# Mutating a nanobody against a DUF6602 domain-containing protein

The target is a DUF6602 domain-containing protein, or possibly one domain of it.

Target sequence: MDSIFNLEEFHKSITGELVSARNRVRNLIGNKNWGEEGRYKEAILRNLIKRFISPRYIVGTGFIVKNVNGKIRCTTQIDILIFDSNYPILFSEGDFYIVTPNSVKAVIEVKTRLRSGDLTEVVEKINEIGSFLEETRMLGKYDPFIGIFSYEGHHSIPSLESNIKDRIINGIKNQCYIDCITLNKDIFIKYPSLEDKFQVYHAKDFSFSFFISNLIKKVMDEPMGDESPTWFPKDKGNTKLFDIDVDI

Starting nanobody, numbered sequentially and not by an antibody scheme: QVQLQESGGGLVQPGGSLTLSCAASGYGFRIKKMGWFRQAPGKENEGVAAIRVPLGATTYADSVKGRFTISRDNAKDTVYLRMNSLKPEDTAIYYCASVVYFPGSDDPDRYWGQGTQVTVSS

Computed backbone of the complex, before any changes:
Amino acid sequence: MDSIFNLEEFHKSITGELVSARNRVRNLIGNKNWGEEGRYKEAILRNLIKRFISPRYIVGTGFIVKNVNGKIRCTTQIDILIFDSNYPILFSEGDFYIVTPNSVKAVIEVKTRLRSGDLTEVVEKINEIGSFLEETRMLGKYDPFIGIFSYEGHHSIPSLESNIKDRIINGIKNQCYIDCITLNKDIFIKYPSLEDKFQVYHAKDFSFSFFISNLIKKVMDEPMGDESPTWFPKDKGNTKLFDIDVDI
Amino acid sequence: QVQLQESGGGLVQPGGSLTLSCAASGYGFRIKKMGWFRQAPGKENEGVAAIRVPLGATTYADSVKGRFTISRDNAKDTVYLRMNSLKPEDTAIYYCASVVYFPGSDDPDRYWGQGTQVTVSS
């Protein structure tokens, strides 16, 4: 017993850490914190991500800009922006950054509570950022990680498919660039690179750790070999609920 | 491994048209993306057009939008670049590229063709 390492409890504790950090703020300033809760939840997740990736990669918030024939185009604001520090930074102040597409390793939209009614808009927004990046990085060997991370959301398994299927599909136009979605600590959604469908899982407290594992793999471009499913499980051993086919 | 074979390059007058093709061959791979780069003398490589599998979404450089069209023959692992309204600035070596996965690997590989010359001049 004393020498046994419990990987399942380690990964569940990642969820616990995120929830505990969020609750700590709520317990202090709860109902009096109008508009600040979203910023705290973003910061909590950013700080957790920093613990798992090389300091070569900067984790912040901000914008991605590019120059197209003398005209500047930019994204909407990005809740979590991860980029390679080996590339020039156009602007930095605190955790706020403005960078160019070739430096970008990940883009994540963060929600406190993702209502099913908002799902189409959120999917469309983050997928458009993926398209923005693809225009500059076409035929790149590695794609950036594109994710939606929600702390809370739809939790009823029997009604899950009818609640999310069409809303996710309607947010996608020509191509899906999204890698992973968490709806809450229990529901994890993945879009594999060579598929035309989302895979929806009942991850039972592993949703956040699976999201982070998929993020780490893509940001660092490092093959973790046979140990990847052991330390940073991506989707193995989960109960798959259903697929969402993406027709164009 | 994967081999890429380009064809269709040549000399053409300004305003003319050419169609490039690129065939991918090999064993056990699945294409993720396929398309074209170009390199003009003294300039850096420029992405021209790409198509993603399986949904077929296309991406174009701004300098070629409306003039170039990329398409794919699913049955043959072949992509085509139809180039219309060619300009002297389009003169370059055009390289086919493909990003692929092999069975059992999460890590993609990228392959290049040998290149085909396109020259636009009177």

Nothing here has been measured: every structure and every effect on binding is a computed prediction.

## V99R and R110I

Consider first V99R and R110I, both in the nanobody's CDR3. Together they are predicted to weaken binding relative to the baseline, the best design so far, which at this point is the starting nanobody.

Originally V99 and R110 both rest against target K141, and R110 hydrogen-bonds to the backbone of target L139. I110 touches L139 and K141 but cannot make that bond. R99 gains a hydrogen bond to the backbone of target G140 and a salt bridge with target D143. Meanwhile, nanobody K32 and K33 lose their salt bridges with D143, and K33 shifts its hydrogen bond from G140 to the backbone of target M138. The new arginine may simply displace partners that were already in place, although the two mutations cannot be judged separately here. Neither is kept.

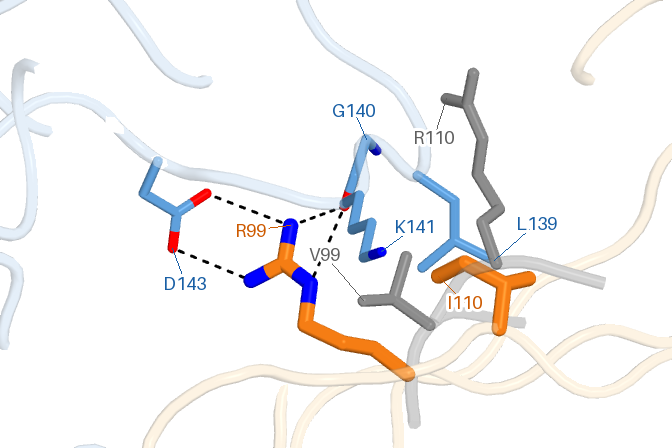
V99R and R110I beside target L139, G140, K141 and D143, with old side chains in gray, new ones in orange and target residues in blue. These views use one predicted model apiece and draw its polar contacts as dashes; the text counts only contacts that most of the models share.

## R110L

The R110L mutant is predicted to bind about as well as the baseline. Leucine gives up the arginine's hydrogen bond to the backbone of target L139 and only grazes L139 and K141. This suggests that neither the bond nor the positive charge at position 110 contributes much overall. The baseline keeps R110.

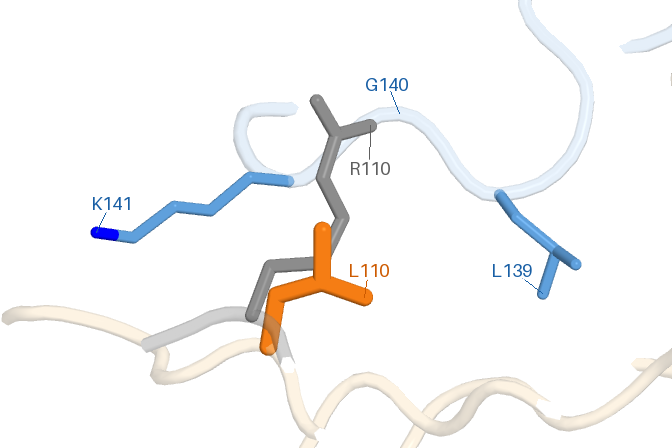
R110L with target L139, G140 and K141.

## G35F and P54Y

The computed effect of G35F in CDR1 and P54Y in CDR2 is a large reduction in binding. In the baseline, G35 lies at the fringe of target L139, while P54 sits against target E195 and D196. The mutant cannot be placed reliably on the target, so there are no new contacts to interpret. Both mutations put an aromatic ring in place of a compact residue, and either could cause crowding. Both are discarded.

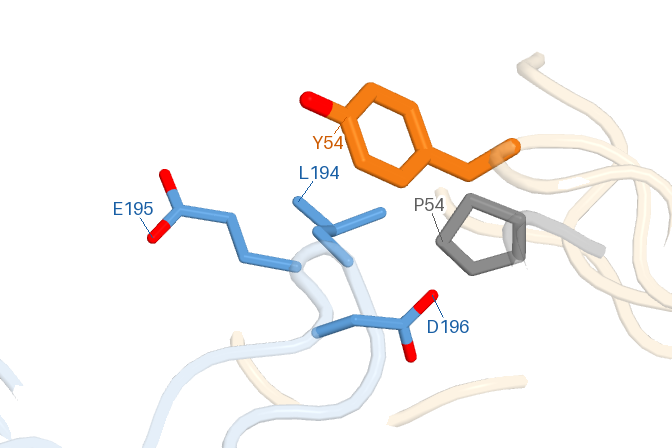
P54Y with target L194, E195 and D196.

## K33T and A50L

With K33T in CDR1 and A50L in CDR2, the nanobody is predicted to fall far below the baseline. K33 normally lies against target L139, hydrogen-bonds to the backbone of G140 and forms a salt bridge with D143. A50 fits against target M138 and L139.

No dependable binding geometry emerges for the mutant. Threonine lacks the reach and charge of lysine, and leucine may be too large for the space that alanine occupies, but the loss cannot be assigned to either alone. The baseline stands.

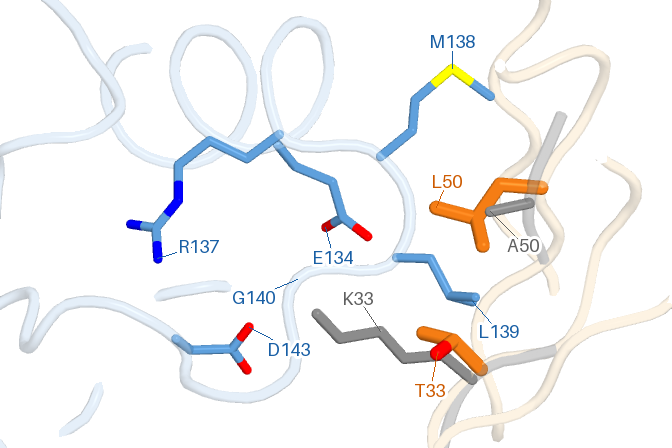
K33T and A50L with target E134, R137, M138, L139, G140 and D143.

## G35S

The G35S mutant is expected to bind much less strongly than the baseline, and its position on the target is uncertain. The faint contact between G35 and target L139 does not explain so large an effect. Glycine may leave room for L139, or it may be needed for the nanobody's own local structure. Either reading fits the earlier mutant containing G35F, which therefore says little about P54Y. G35 stays.

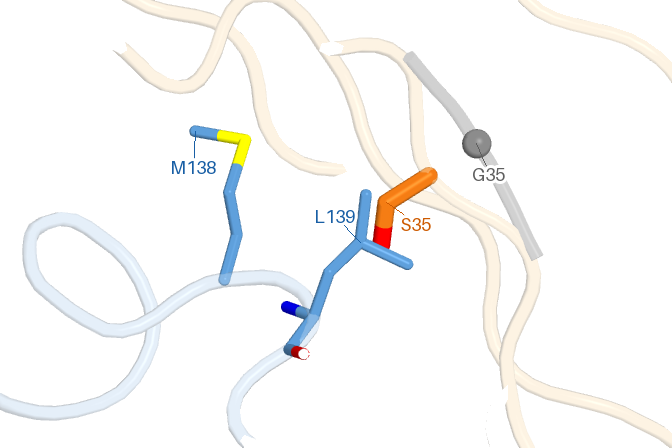
G35S, laid onto the baseline's pose, with target M138 and L139.

## P54L

Next is P54L, which leaves predicted binding essentially unchanged. Proline contacts target E195 and D196, whereas leucine contacts L194 and E195 in the same loop. One nonpolar contact appears to substitute for another, and the rigid proline ring seems dispensable. With no gain, the baseline retains P54.

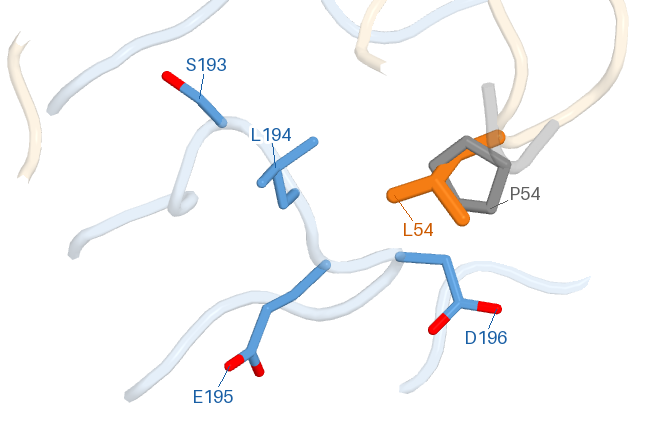
P54L with target S193, L194, E195 and D196.

## K32Y and R110L

The mutant combining K32Y in CDR1 with R110L is a better predicted binder than the baseline. K32 forms a salt bridge with target D143 and touches L194. Y32 replaces the salt bridge with a hydrogen bond and lies against D143, S193 and L194. L110 rests on target K141, again without the arginine's backbone hydrogen bond. Elsewhere, nanobody D107 gains a salt bridge with K217 on a target helix, while V99 loses its packing against K141.

Because R110L alone is neutral on the same baseline, the improvement probably comes from K32Y, though it may depend on the pairing. Tyrosine plausibly suits this site because its hydroxyl satisfies the aspartate while its ring covers the neighboring loop. Both mutations enter the baseline.

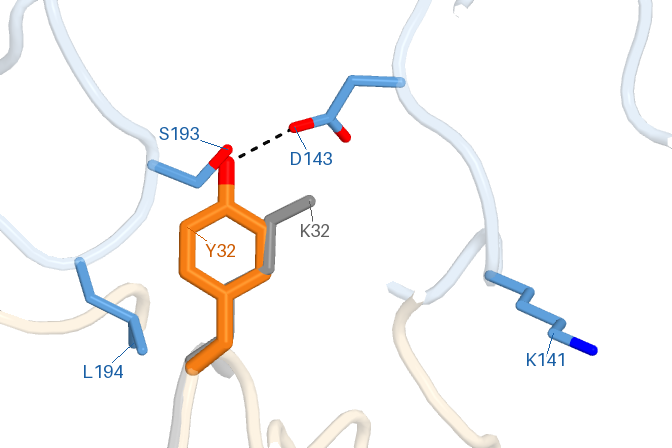
K32Y with target K141, D143, S193 and L194.

## D109E

The effect of D109E in CDR3, judged against the new baseline, is predicted to be neutral. Aspartate and glutamate both only brush target K141, so the longer acid gains no salt bridge with that lysine. Nanobody V99 regains its contact with K141, without evident benefit. The mutation is not carried forward.

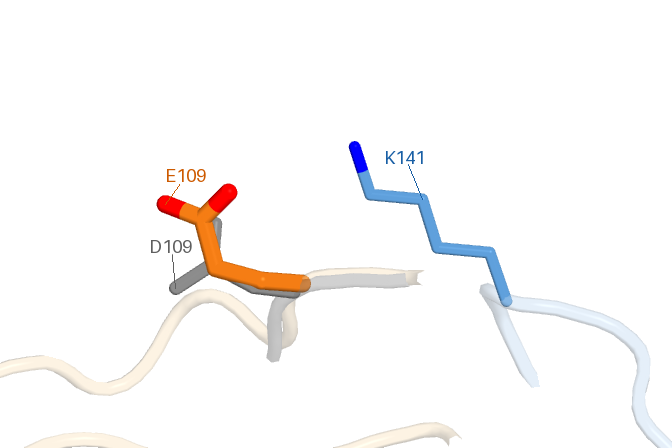
D109E with target K141.

## L110Y

With L110Y in place, the nanobody matches the baseline in predicted binding. Tyrosine lies against target K141 much as leucine does. Farther away, nanobody F37 loses contact with target L139, T59 with E135, and D62 with V68, yet the net effect is negligible. Position 110 appears to accept a ring without profiting from it, and L110 remains.

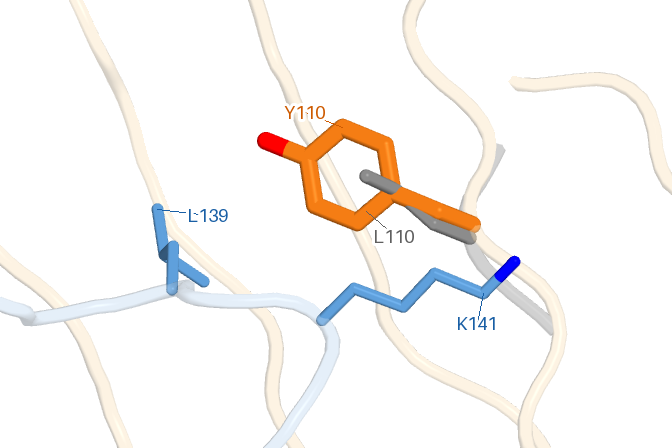
L110Y with target L139 and K141.

## R52Q

The R52Q mutant, altered in CDR2, is expected to bind far less strongly than the baseline. R52 forms salt bridges with target E134, in a helix, and D143, in a loop, while also lying against Q175 and Y177. Glutamine retains only the Q175 contact. Nanobody K33 picks up a salt bridge with E134 but loses its hydrogen bond to the backbone of target G140.

The likely lesson is that this acidic site needs a long, positively charged group able to span separate carboxylates. A shorter, neutral amide cannot do so, and the rearranged lysine does not compensate. R52 is retained.

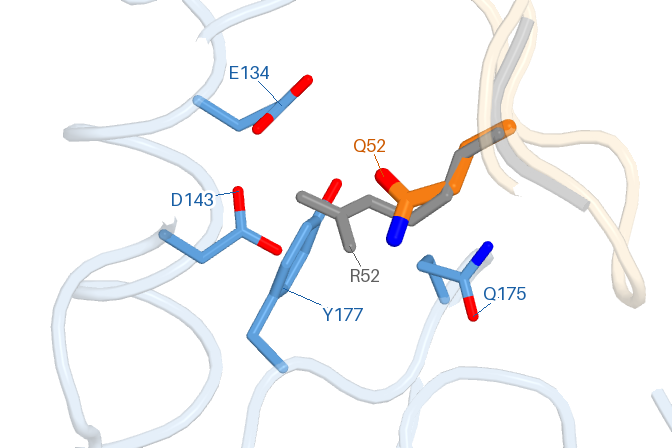
R52Q with target E134, D143, Q175 and Y177.

## T59A

Now take T59A, also in CDR2, which is predicted to harm binding severely. In the baseline, T59 nestles against target E134, E135 and M138. Alanine reaches only M138. Nanobody Y32 also loses its packing against target D143, and P54 its contact with L194.

These distant losses suggest that threonine, by resting on the helix, helps seat the whole nanobody. A modest side chain can thus matter even without an identified hydrogen bond to the target. The baseline keeps T59.

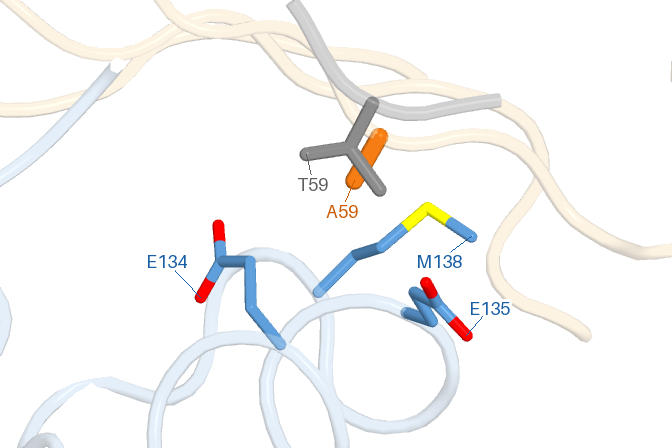
T59A with target E134, E135 and M138.

## L55S

For L55S in CDR2, the prediction is a better binder than the baseline. Leucine leans on target Q175 and I248. Serine gives up that packing and instead hydrogen-bonds to Q175. A small hydroxyl probably complements the polar glutamine better than a bulky hydrocarbon does, enough to outweigh the lost hydrophobic contact. S55 joins Y32 and L110 in the baseline.

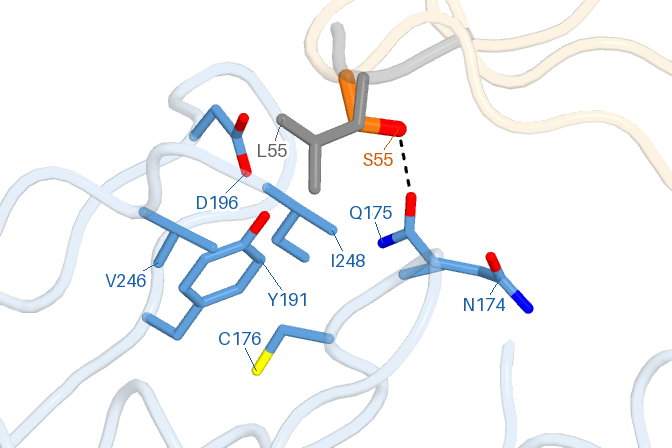
L55S with nearby target residues, including N174, Q175, D196 and I248.

## M34I and V99Y

The modelled effect of M34I in CDR1 and V99Y in CDR3 is a steep drop in binding from the updated baseline. Beforehand, M34 only skims target L139, and V99 is in marginal contact with L139, G140 and K141. The mutant yields no trustworthy arrangement on the target, so contacts cannot establish the cause.

Tyrosine might crowd the target loop, or the branched isoleucine might disturb the nanobody's own packing. Both mutants that enlarge V99 fare worse, but each carries a second mutation. M34 and V99 are kept.

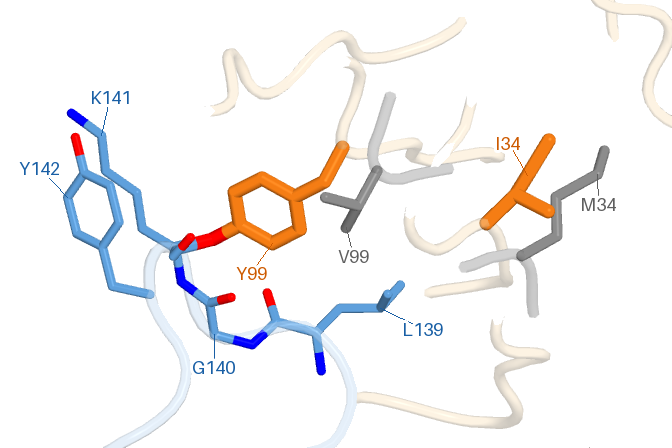
V99Y and M34I with target L139, G140, K141 and Y142.

## L110T

With L110T in place, the nanobody is predicted to underperform the baseline. Leucine rests against target K141, whereas the shorter threonine scarcely reaches it. Arginine, leucine and tyrosine may all be tolerated because they are long enough to cover part of that lysine. However, leucine's contact is also faint in the neutral R110L mutant, so reach is at best a partial explanation. Threonine's branching near the backbone could also matter. L110 stays.

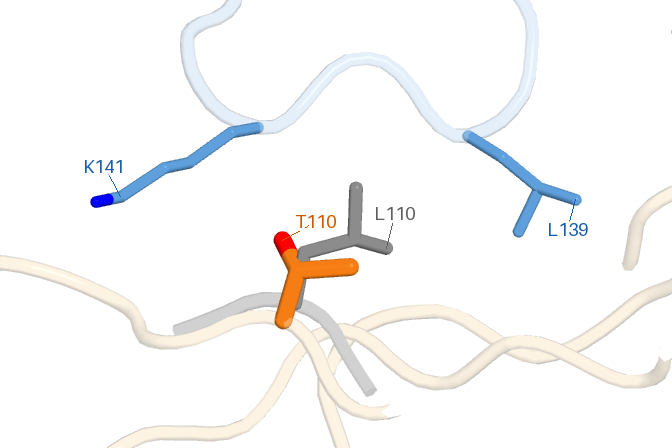
L110T with target L139 and K141.

## The resulting design

The best design overall carries K32Y, L55S and R110L. It is predicted to bind far better than the starting nanobody, with moderate confidence in the modelled interface.

Final sequence: QVQLQESGGGLVQPGGSLTLSCAASGYGFRIYKMGWFRQAPGKENEGVAAIRVPSGATTYADSVKGRFTISRDNAKDTVYLRMNSLKPEDTAIYYCASVVYFPGSDDPDLYWGQGTQVTVSS

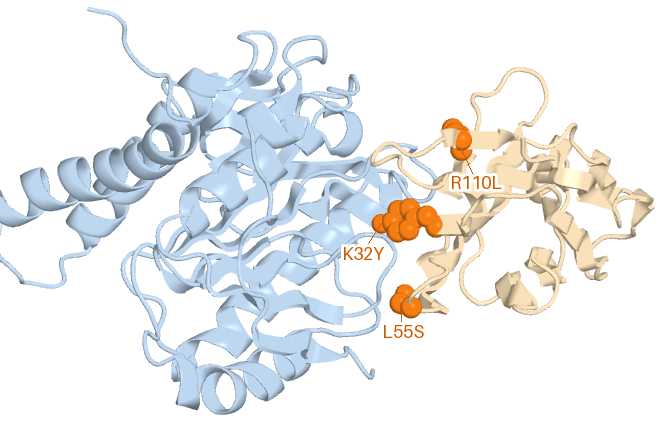
The whole final complex, with the target in pale blue, the nanobody in pale orange and the side chains that differ from the start as orange spheres.

## What this target wants from a binder

The predictions favor positive charge directed at the target's acidic site. Nanobody R52 bridges target E134 and D143, supported by K33, which engages D143 and the G140 backbone. Beside them, a threonine at position 59 is favored for its fit against target E134 and M138.

Around this center, the predictions favor a hydroxyl-bearing ring at position 32, against target D143, S193 and L194, and a small hydrogen-bonding residue at position 55, facing Q175. Position 110 accepts leucine, arginine or tyrosine near target K141, while position 54 accepts proline or leucine and position 109 either acid. Other modelled contacts are untested by mutation: nanobody R30 and Y101 with target L194, F37 with L139, P108 with K141 and Y142, and the salt bridges from D106 and D107 to K234 and K217.

The changes to avoid, on these predictions, are replacing G35, neutralizing R52, trimming T59 and putting threonine at position 110. Added bulk at positions 50 and 99, close to the target's M138–K141 loop, and changes to K33 or M34 also warrant caution, although that evidence comes only from double mutants.